The surface covered by this nanobody lay mostly on the helices of its target, a HEPN domain-containing protein from Bacteroidota. It included the hydrophobic Leu23, Phe108 and Phe117, the acidic Asp109 and Asp112, and the basic Arg119 and Arg120.

Here is the target: MKERAYAFFNEAIKKVNEANEELCRPEEDVVTYSVCKNAQFAIENYLKGFLLNNGKDPSNFNTIDSLYKECKAINAKFKDIDLSDFSCKSHQIDSRYCNEVTKVSNCFDIADNLDTFFRREKIIS

And here is the starting binder: EVQLVESGGGVVQPGRSLRLSCAASGFGFSFQRLHWVRQAPGKGLEWIGYITGLGKTGYNPSLKSLVTISRDDSTNTLYLQMNSLRAEDTAIYYCAKGAWPIFPPLTPGESGYWGKGTLVTVSS

Predicted starting complex, target first:
Amino acid sequence: MKERAYAFFNEAIKKVNEANEELCRPEEDVVTYSVCKNAQFAIENYLKGFLLNNGKDPSNFNTIDSLYKECKAINAKFKDIDLSDFSCKSHQIDSRYCNEVTKVSNCFDIADNLDTFFRREKIIS
Amino acid sequence: EVQLVESGGGVVQPGRSLRLSCAASGFGFSFQRLHWVRQAPGKGLEWIGYITGLGKTGYNPSLKSLVTISRDDSTNTLYLQMNSLRAEDTAIYYCAKGAWPIFPPLTPGESGYWGKGTLVTVSS
């Protein structure tokens, strides 16, 4: 269970780093849907890892919004990671395409904030 | 409501240094990745760099040796230190939240993403 949770966290870290590297390319070269896809994968993997680390089966949740609500029920500090402007949170996890600039920027911001939060809470190192 | 307010701009002689400040409110500052961006007269926006909530920085390679970004979470303040200033560093300097280069297609100064900027003029 702990080992499986770390697999989710490691995948989340990998995906947020990939999204960041894409954003650091020249503007004309940035593939915005890749940033959005990687950021969404990172968000869901952080949340799944957290649920599993707390004895919850993440396979029972089909959207980022449902994962987030359960994480917040376990640890109220998740309210500090505000998803209210994240329109993709209600999409089915397997339906991750998002190419709108506003959504891509917001999606990456949430993934990056989760990484910071998890490190500050000592959930990951 | 998210607010970002830049200050510390002004006229400075070439070769000198200047530190800009960005006072932030209305969001989880200590978690948030923040950026400095500038716009020279008649030019497009130029990204300077970012700093994460954990203090990791990344810079535009063309400016890397000239700038340092820092933050003070106790005062919700972001800083930009600029050294060896040149005439081409004359610009309006903005602090911003969001993901460069895909910032929302809003003008600088709009609520939620950008400050209104502070003008730096490098002139003898």

Every structure and binding change we'll discuss was computed, and none was measured. Numbering runs sequentially along each chain, without an antibody scheme. Each candidate was built on and compared with the baseline, the best design so far.

## Candidate 1

We began with F31H in CDR1, plus I102K and P105E in CDR3. Phe31 had rested against target Asp80, Asn113, Thr116, Phe117 and Arg120, and Ile102 against target Leu23 and Val104. Pro105 had only grazed the surface.

This trio was modeled together and appeared to enhance binding, so it became the baseline. His31 kept only target Phe117, but Lys102 hydrogen-bonded to the target backbone from Leu23 to Arg25, and binder Trp100 gained packing against target Leu23 and Phe108. Those gains may have outweighed the losses, though no substitution could be credited alone.

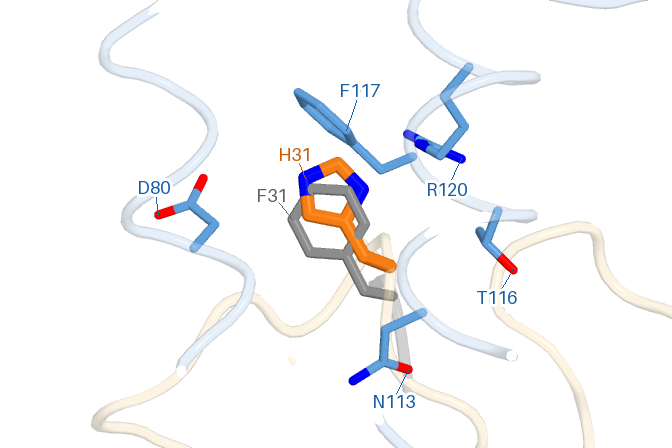
F31H, with the old side chain gray, the new one orange, and target residues including Asp80, Phe117 and Arg120 blue. Each close-up shows one of several predicted models, with close polar atoms joined by dashes; only those that persist from model to model count as bonds in the text.

## Candidate 2

Next came W100S and K102T. Trp100 had lain against target Leu23, Cys24 and Phe108, while Lys102 made its backbone hydrogen bonds.

For this pair, the report was that predicted binding worsened, and the baseline stayed. Ser100 made no lasting contact, and Thr102 simply touched target Leu23. Both side chains were probably too short to replace what was lost.

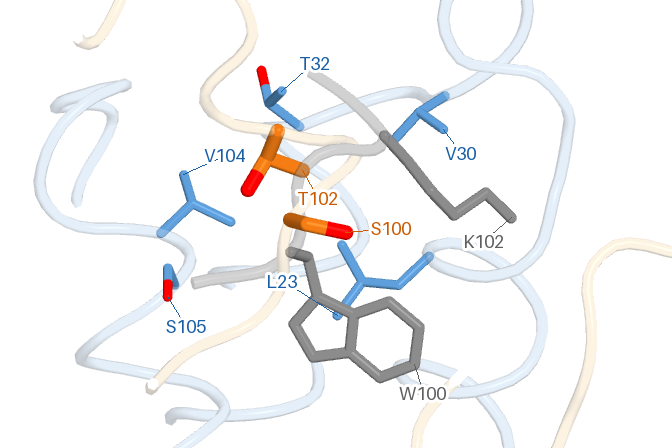
W100S and K102T near target Leu23, Val104 and Ser105, with the old binder laid onto the new pose.

## Candidate 3

S30Q and H31Y changed CDR1, where Ser30 had brushed target Thr116 and Arg120, and His31 had touched target Phe117.

With these made, binding was predicted to be better, and both were carried forward. Gln30 leaned on target Arg120. Tyr31 contacted target Asp80, Ile81, Thr116, Phe117 and Arg120 and hydrogen-bonded to Glu121. Fuller coverage of this patch plausibly explained the pair's gain.

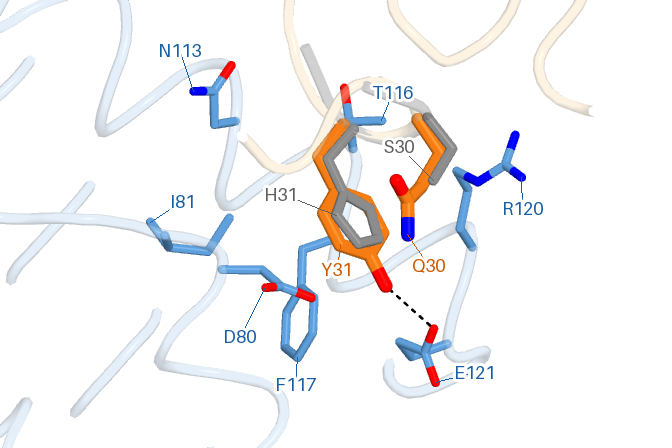
S30Q and H31Y beside target Ile81, Phe117, Arg120 and Glu121.

## Candidate 4

Y31K, G53Y and W100L involved all three CDRs. Tyr31 had covered the target's Phe117 patch, Gly53 had made a backbone hydrogen bond to target Arg120, and Trp100 had met target Leu23, Ser105 and Phe108.

In predicted binding, this was a large step backward, and it was dropped. No reliable pose emerged, so contacts could not tell us why.

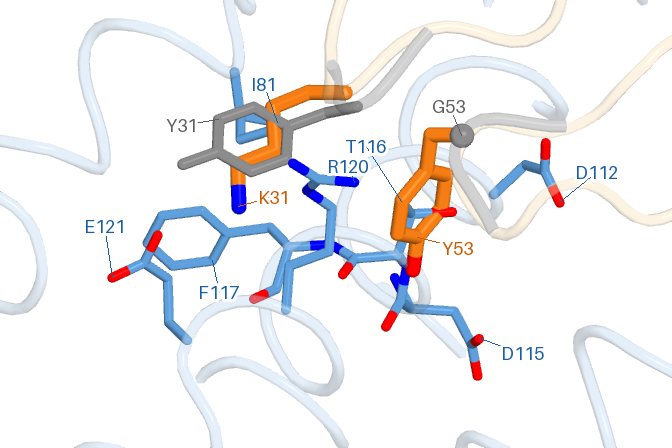
Y31K and G53Y laid onto the earlier pose, near target Thr116, Phe117 and Arg120.

## Candidate 5

F103L came alone. In CDR3, Phe103 had contacted target Leu23, Thr32, Val104 and Ser105.

The quick verdict from the prediction was that it seemed to help binding, and it joined the baseline. Leu103 retained only target Leu23 and Ser105, so contacts did not explain the gain. Perhaps a smaller hydrophobic side chain fitted more comfortably.

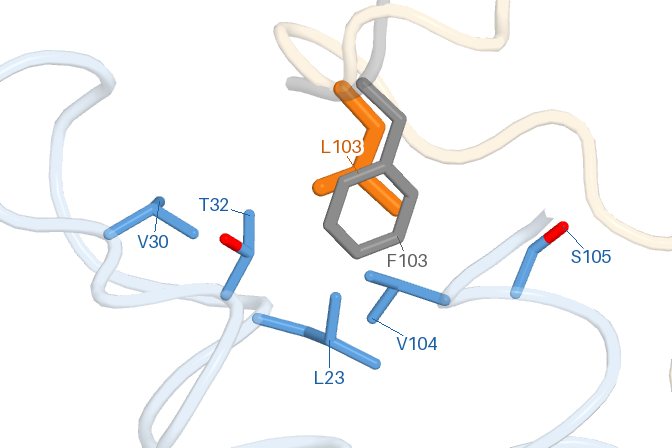
F103L among target Leu23, Thr32, Val104 and Ser105.

## Candidate 6

Then came L54T, W100H and E105L. Leu54, in CDR2, had rested on target Thr116, Arg119 and Arg120, and Trp100 on target Leu23, Cys24 and Phe108. Glu105 had touched target Lys103 and Val104, hydrogen-bonding to the latter's backbone.

Modeled together, they appeared to impair binding severely, and none was kept. Thr54 held only target Arg119, His100 lost target Cys24, and Leu105 had no stable partner. Binder Arg33 also lost its hydrogen bond to target Asn20. These losses probably added up.

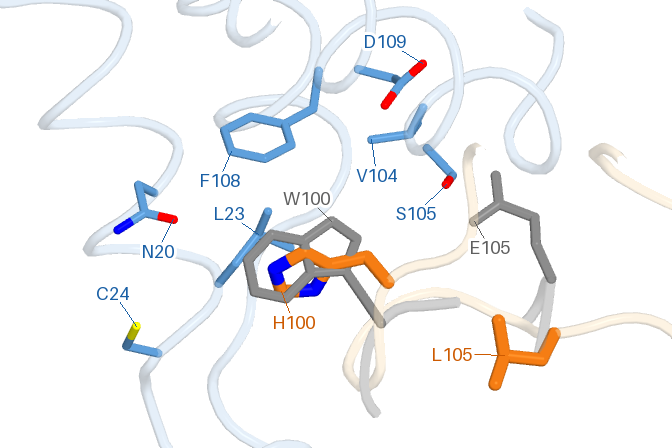
W100H and E105L with target Leu23, Cys24, Val104 and Phe108.

## Candidate 7

Now consider Q30D and G98T. Gln30 had leaned on target Arg120, and the backbone of Gly98, in CDR3, had hydrogen-bonded to target Ser105.

The computed consequence was that binding worsened sharply, so the baseline stood. Asp30 still touched target Arg120, without a salt bridge, while Thr98 touched target Ser105 without the hydrogen bond. Replacing glycine may have strained the loop, but neither substitution was tested alone.

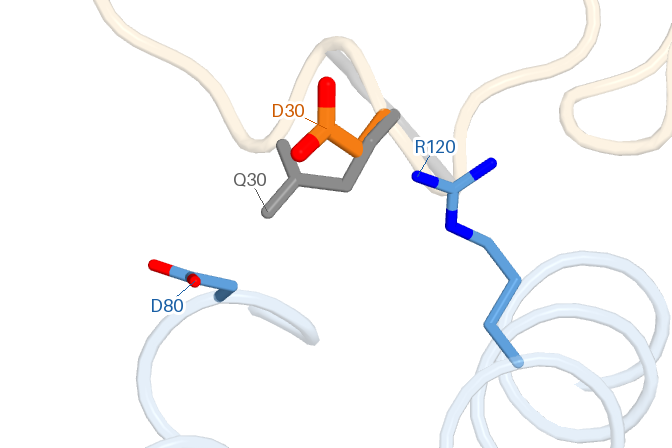
Q30D near target Asp80 and Arg120.

## Candidate 8

G28R and E110D sat at the interface's edge. Gly28, in CDR1, had skimmed target Asp80, and Glu110, in CDR3, had scarcely reached target Lys103.

With both made, binding was expected to be comparable, and neither was adopted. Arg28 formed a salt bridge with target Asp80, while Asp110 stayed marginal. Hydrogen bonds to target Ser105 and Asp85 disappeared elsewhere, possibly canceling the benefit.

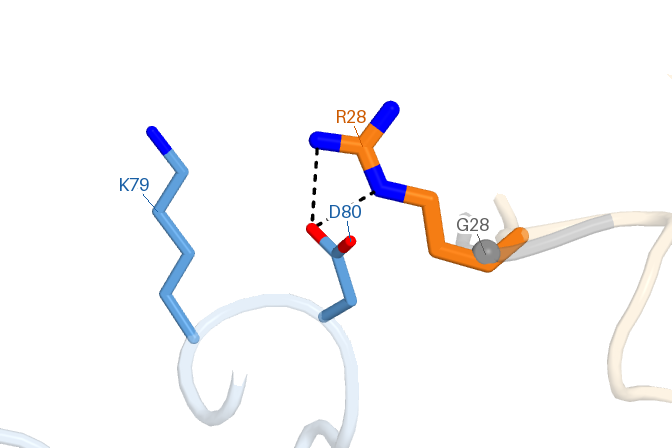
G28R beside target Lys79 and Asp80.

## Candidate 9

Here E105L was tried by itself. Glu105, you'll recall, had lain against target Lys103 and Val104.

For predicted binding, it was a step back from the baseline and was set aside. Leu105 found no steady contact. The likely cost was the hydrogen bond to the backbone of target Val104, which a leucine side chain cannot make.

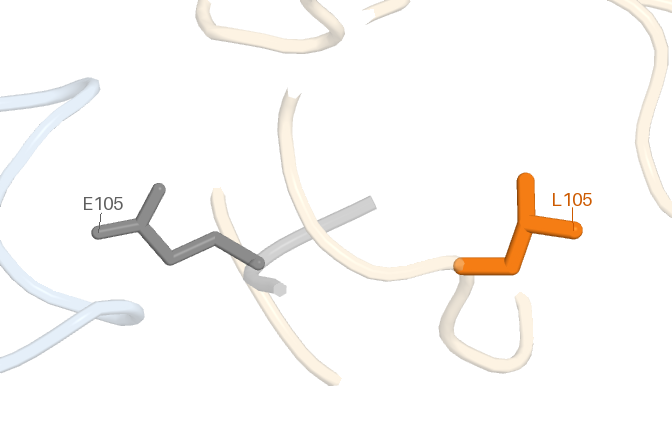
E105L, with the old binder laid onto the new pose and no target residue close enough to draw.

## Candidate 10

This candidate paired W100H with E105L. Trp100 had covered target Leu23, Cys24 and Phe108, and Glu105 had held target Lys103 and Val104.

The modeled pair appeared to impair binding and was not retained. His100 kept target Leu23 and Phe108, Leu105 was again unengaged, and binder Arg33 lost target Asn20. The setback resembled that of E105L alone, leaving histidine's cost unclear. Candidate 6 differed only by L54T and fared worse still, suggesting that Leu54's packing mattered.

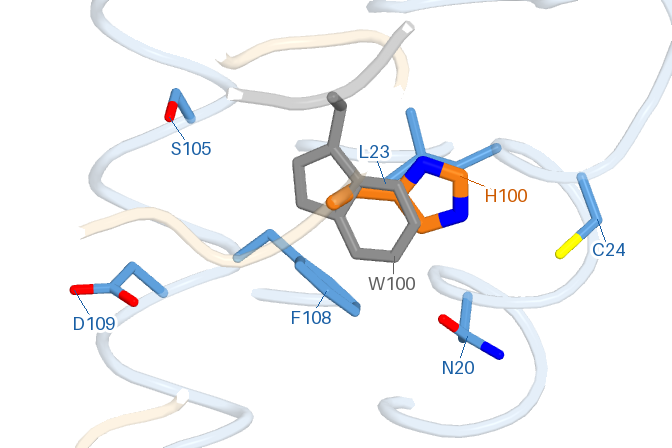
W100H with target Asn20, Leu23, Cys24 and Phe108.

## Candidate 11

R33Y, G53W and E105H came together. Arg33, in CDR1, had hydrogen-bonded to target Asn20, touched Phe108 and formed a salt bridge with Asp112. Gly53 and Glu105 had hydrogen-bonded to target Arg120 and Val104, respectively.

The report on this trio was that predicted binding worsened greatly, and it was discarded. Without a trustworthy pose, a lost salt bridge or crowding at position 53 remained guesses.

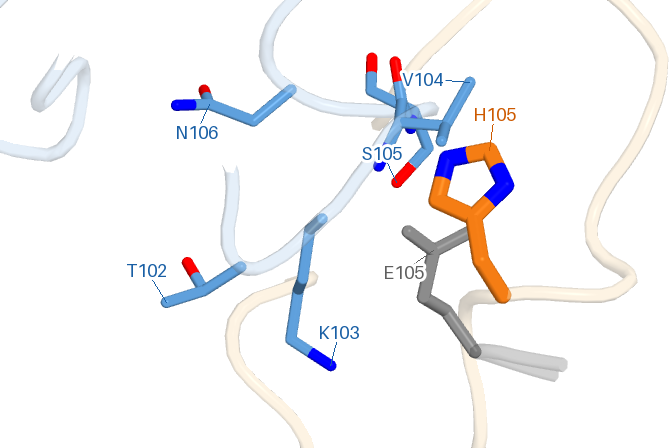
E105H laid onto the earlier pose, near target Lys103, Val104 and Ser105.

## Candidate 12

R33Y returned alongside Y113R. Arg33 had engaged target Asn20, Phe108 and Asp112, while Tyr113, in CDR3, had hydrogen-bonded to target Asp85.

In brief, the pair seemed to hurt computed binding badly, and the baseline stayed. Tyr33 hardly reached the target, Arg113 bonded to target Asn106 instead, and binder Trp100 lost target Leu23 and Phe108. Removing the positive charge facing target Asp112 was a plausible cause, though never isolated.

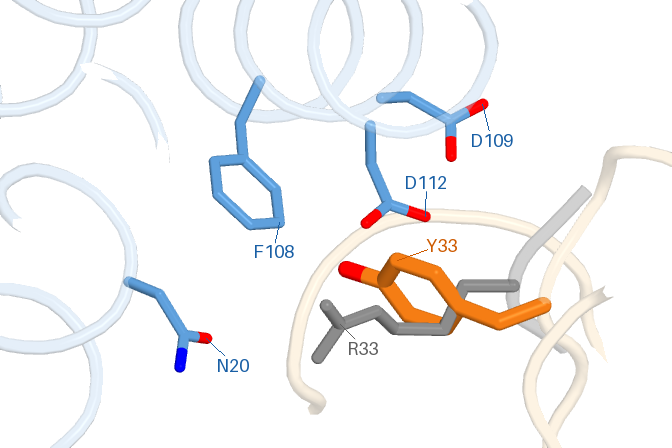
R33Y with target Asn20, Phe108, Asp109 and Asp112.

## Candidate 13

Next were R33H, G53L and S111D. Arg33 had paired with target Asp112, Gly53 had bonded to target Arg120, and Ser111, in CDR3, had grazed target Lys103.

With these made, binding was expected to be far poorer, and none went forward. The binder could not be placed with confidence, leaving no contacts to interpret. Histidine, shorter and mostly neutral, may have been a poor stand-in for arginine.

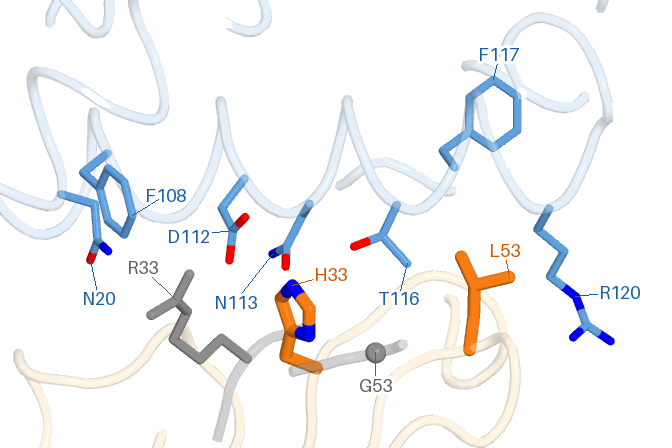
R33H and G53L with target Asn20, Asp112 and Arg120.

## Candidate 14

Y31T was a single substitution. Tyr31 had spanned target Asp80, Ile81, Thr116, Phe117 and Arg120, with a hydrogen bond to Glu121.

In predicted binding, it was neither a gain nor a loss, so tyrosine remained. Thr31 contacted target Ile81, Asn113, Thr116 and Phe117, and binder Gln30 gained a hydrogen bond to target Arg120. Together, these apparently made up for the missing ring.

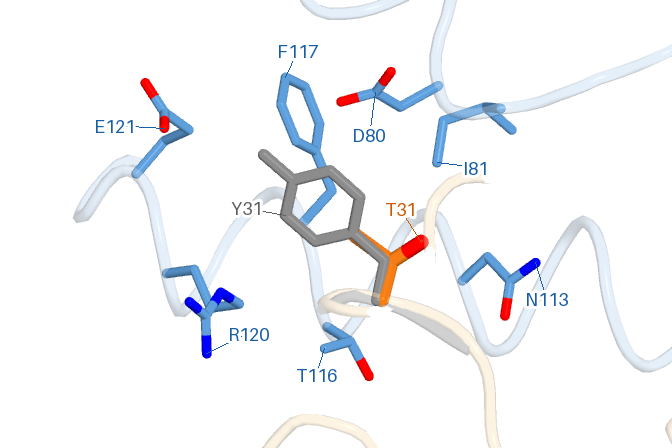
Y31T among target Ile81, Asn113, Thr116 and Phe117.

## Candidate 15

Q30R was combined with L54T and E105L. Gln30 had touched target Arg120, Leu54 had covered target Thr116, Arg119 and Arg120, and Glu105 had held target Lys103 and Val104.

Once modeled, the combination appeared to impair binding greatly, and it was dropped. The pose shifted, Arg30 sat close to target Arg120, Thr54 kept only target Thr116, and Leu105 made no lasting contact. Charge repulsion may have compounded the lost packing.

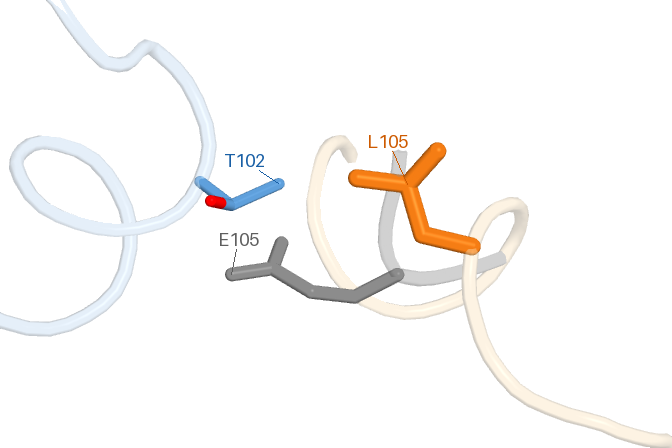
E105L near target Thr102, with the old binder laid onto the new pose.

## What this target wants

The best design overall was candidate 5, which carried S30Q, F31Y, I102K, F103L and P105E. It had a confidently modeled interface and was predicted to bind far better than the start.

Here is its sequence: EVQLVESGGGVVQPGRSLRLSCAASGFGFQYQRLHWVRQAPGKGLEWIGYITGLGKTGYNPSLKSLVTISRDDSTNTLYLQMNSLRAEDTAIYYCAKGAWPKLPELTPGESGYWGKGTLVTVSS

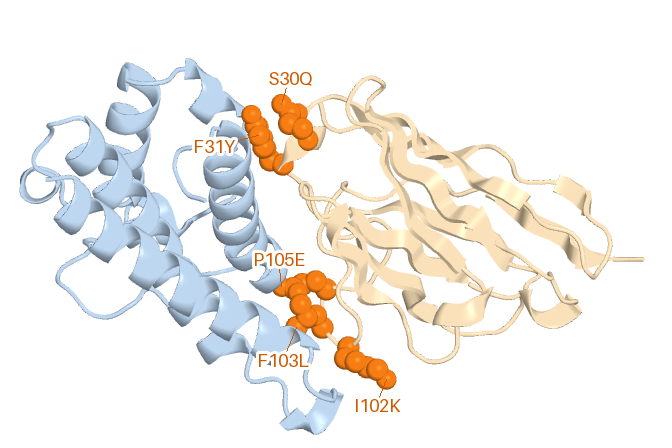
The final complex, with the target pale blue, the binder pale orange and side chains that differ from the start as orange spheres.

So what did the predictions favor? In CDR1, they favored neutral Gln30 against target Arg120, tyrosine or threonine at position 31 over target Ile81 and Phe117, and positive Arg33 facing target Asp112. In CDR2, they favored tiny Gly53 and hydrophobic Leu54 beside target Arg120. In CDR3, they favored Trp100 and Leu103 around target Leu23, long-reaching Lys102, which ended up against target Glu27, and hydrogen bonds from Gly98 and Glu105 to target Ser105 and Val104. Binder Gln32 and Asp73 also made polar contacts but were never varied.

The predictions argued most directly against leucine at binder position 105 and threonine at 54. With less certainty, because the substitutions came in groups, they also disfavored replacing Arg33, enlarging Gly53 or Gly98, shrinking Trp100, and putting either charge at position 30.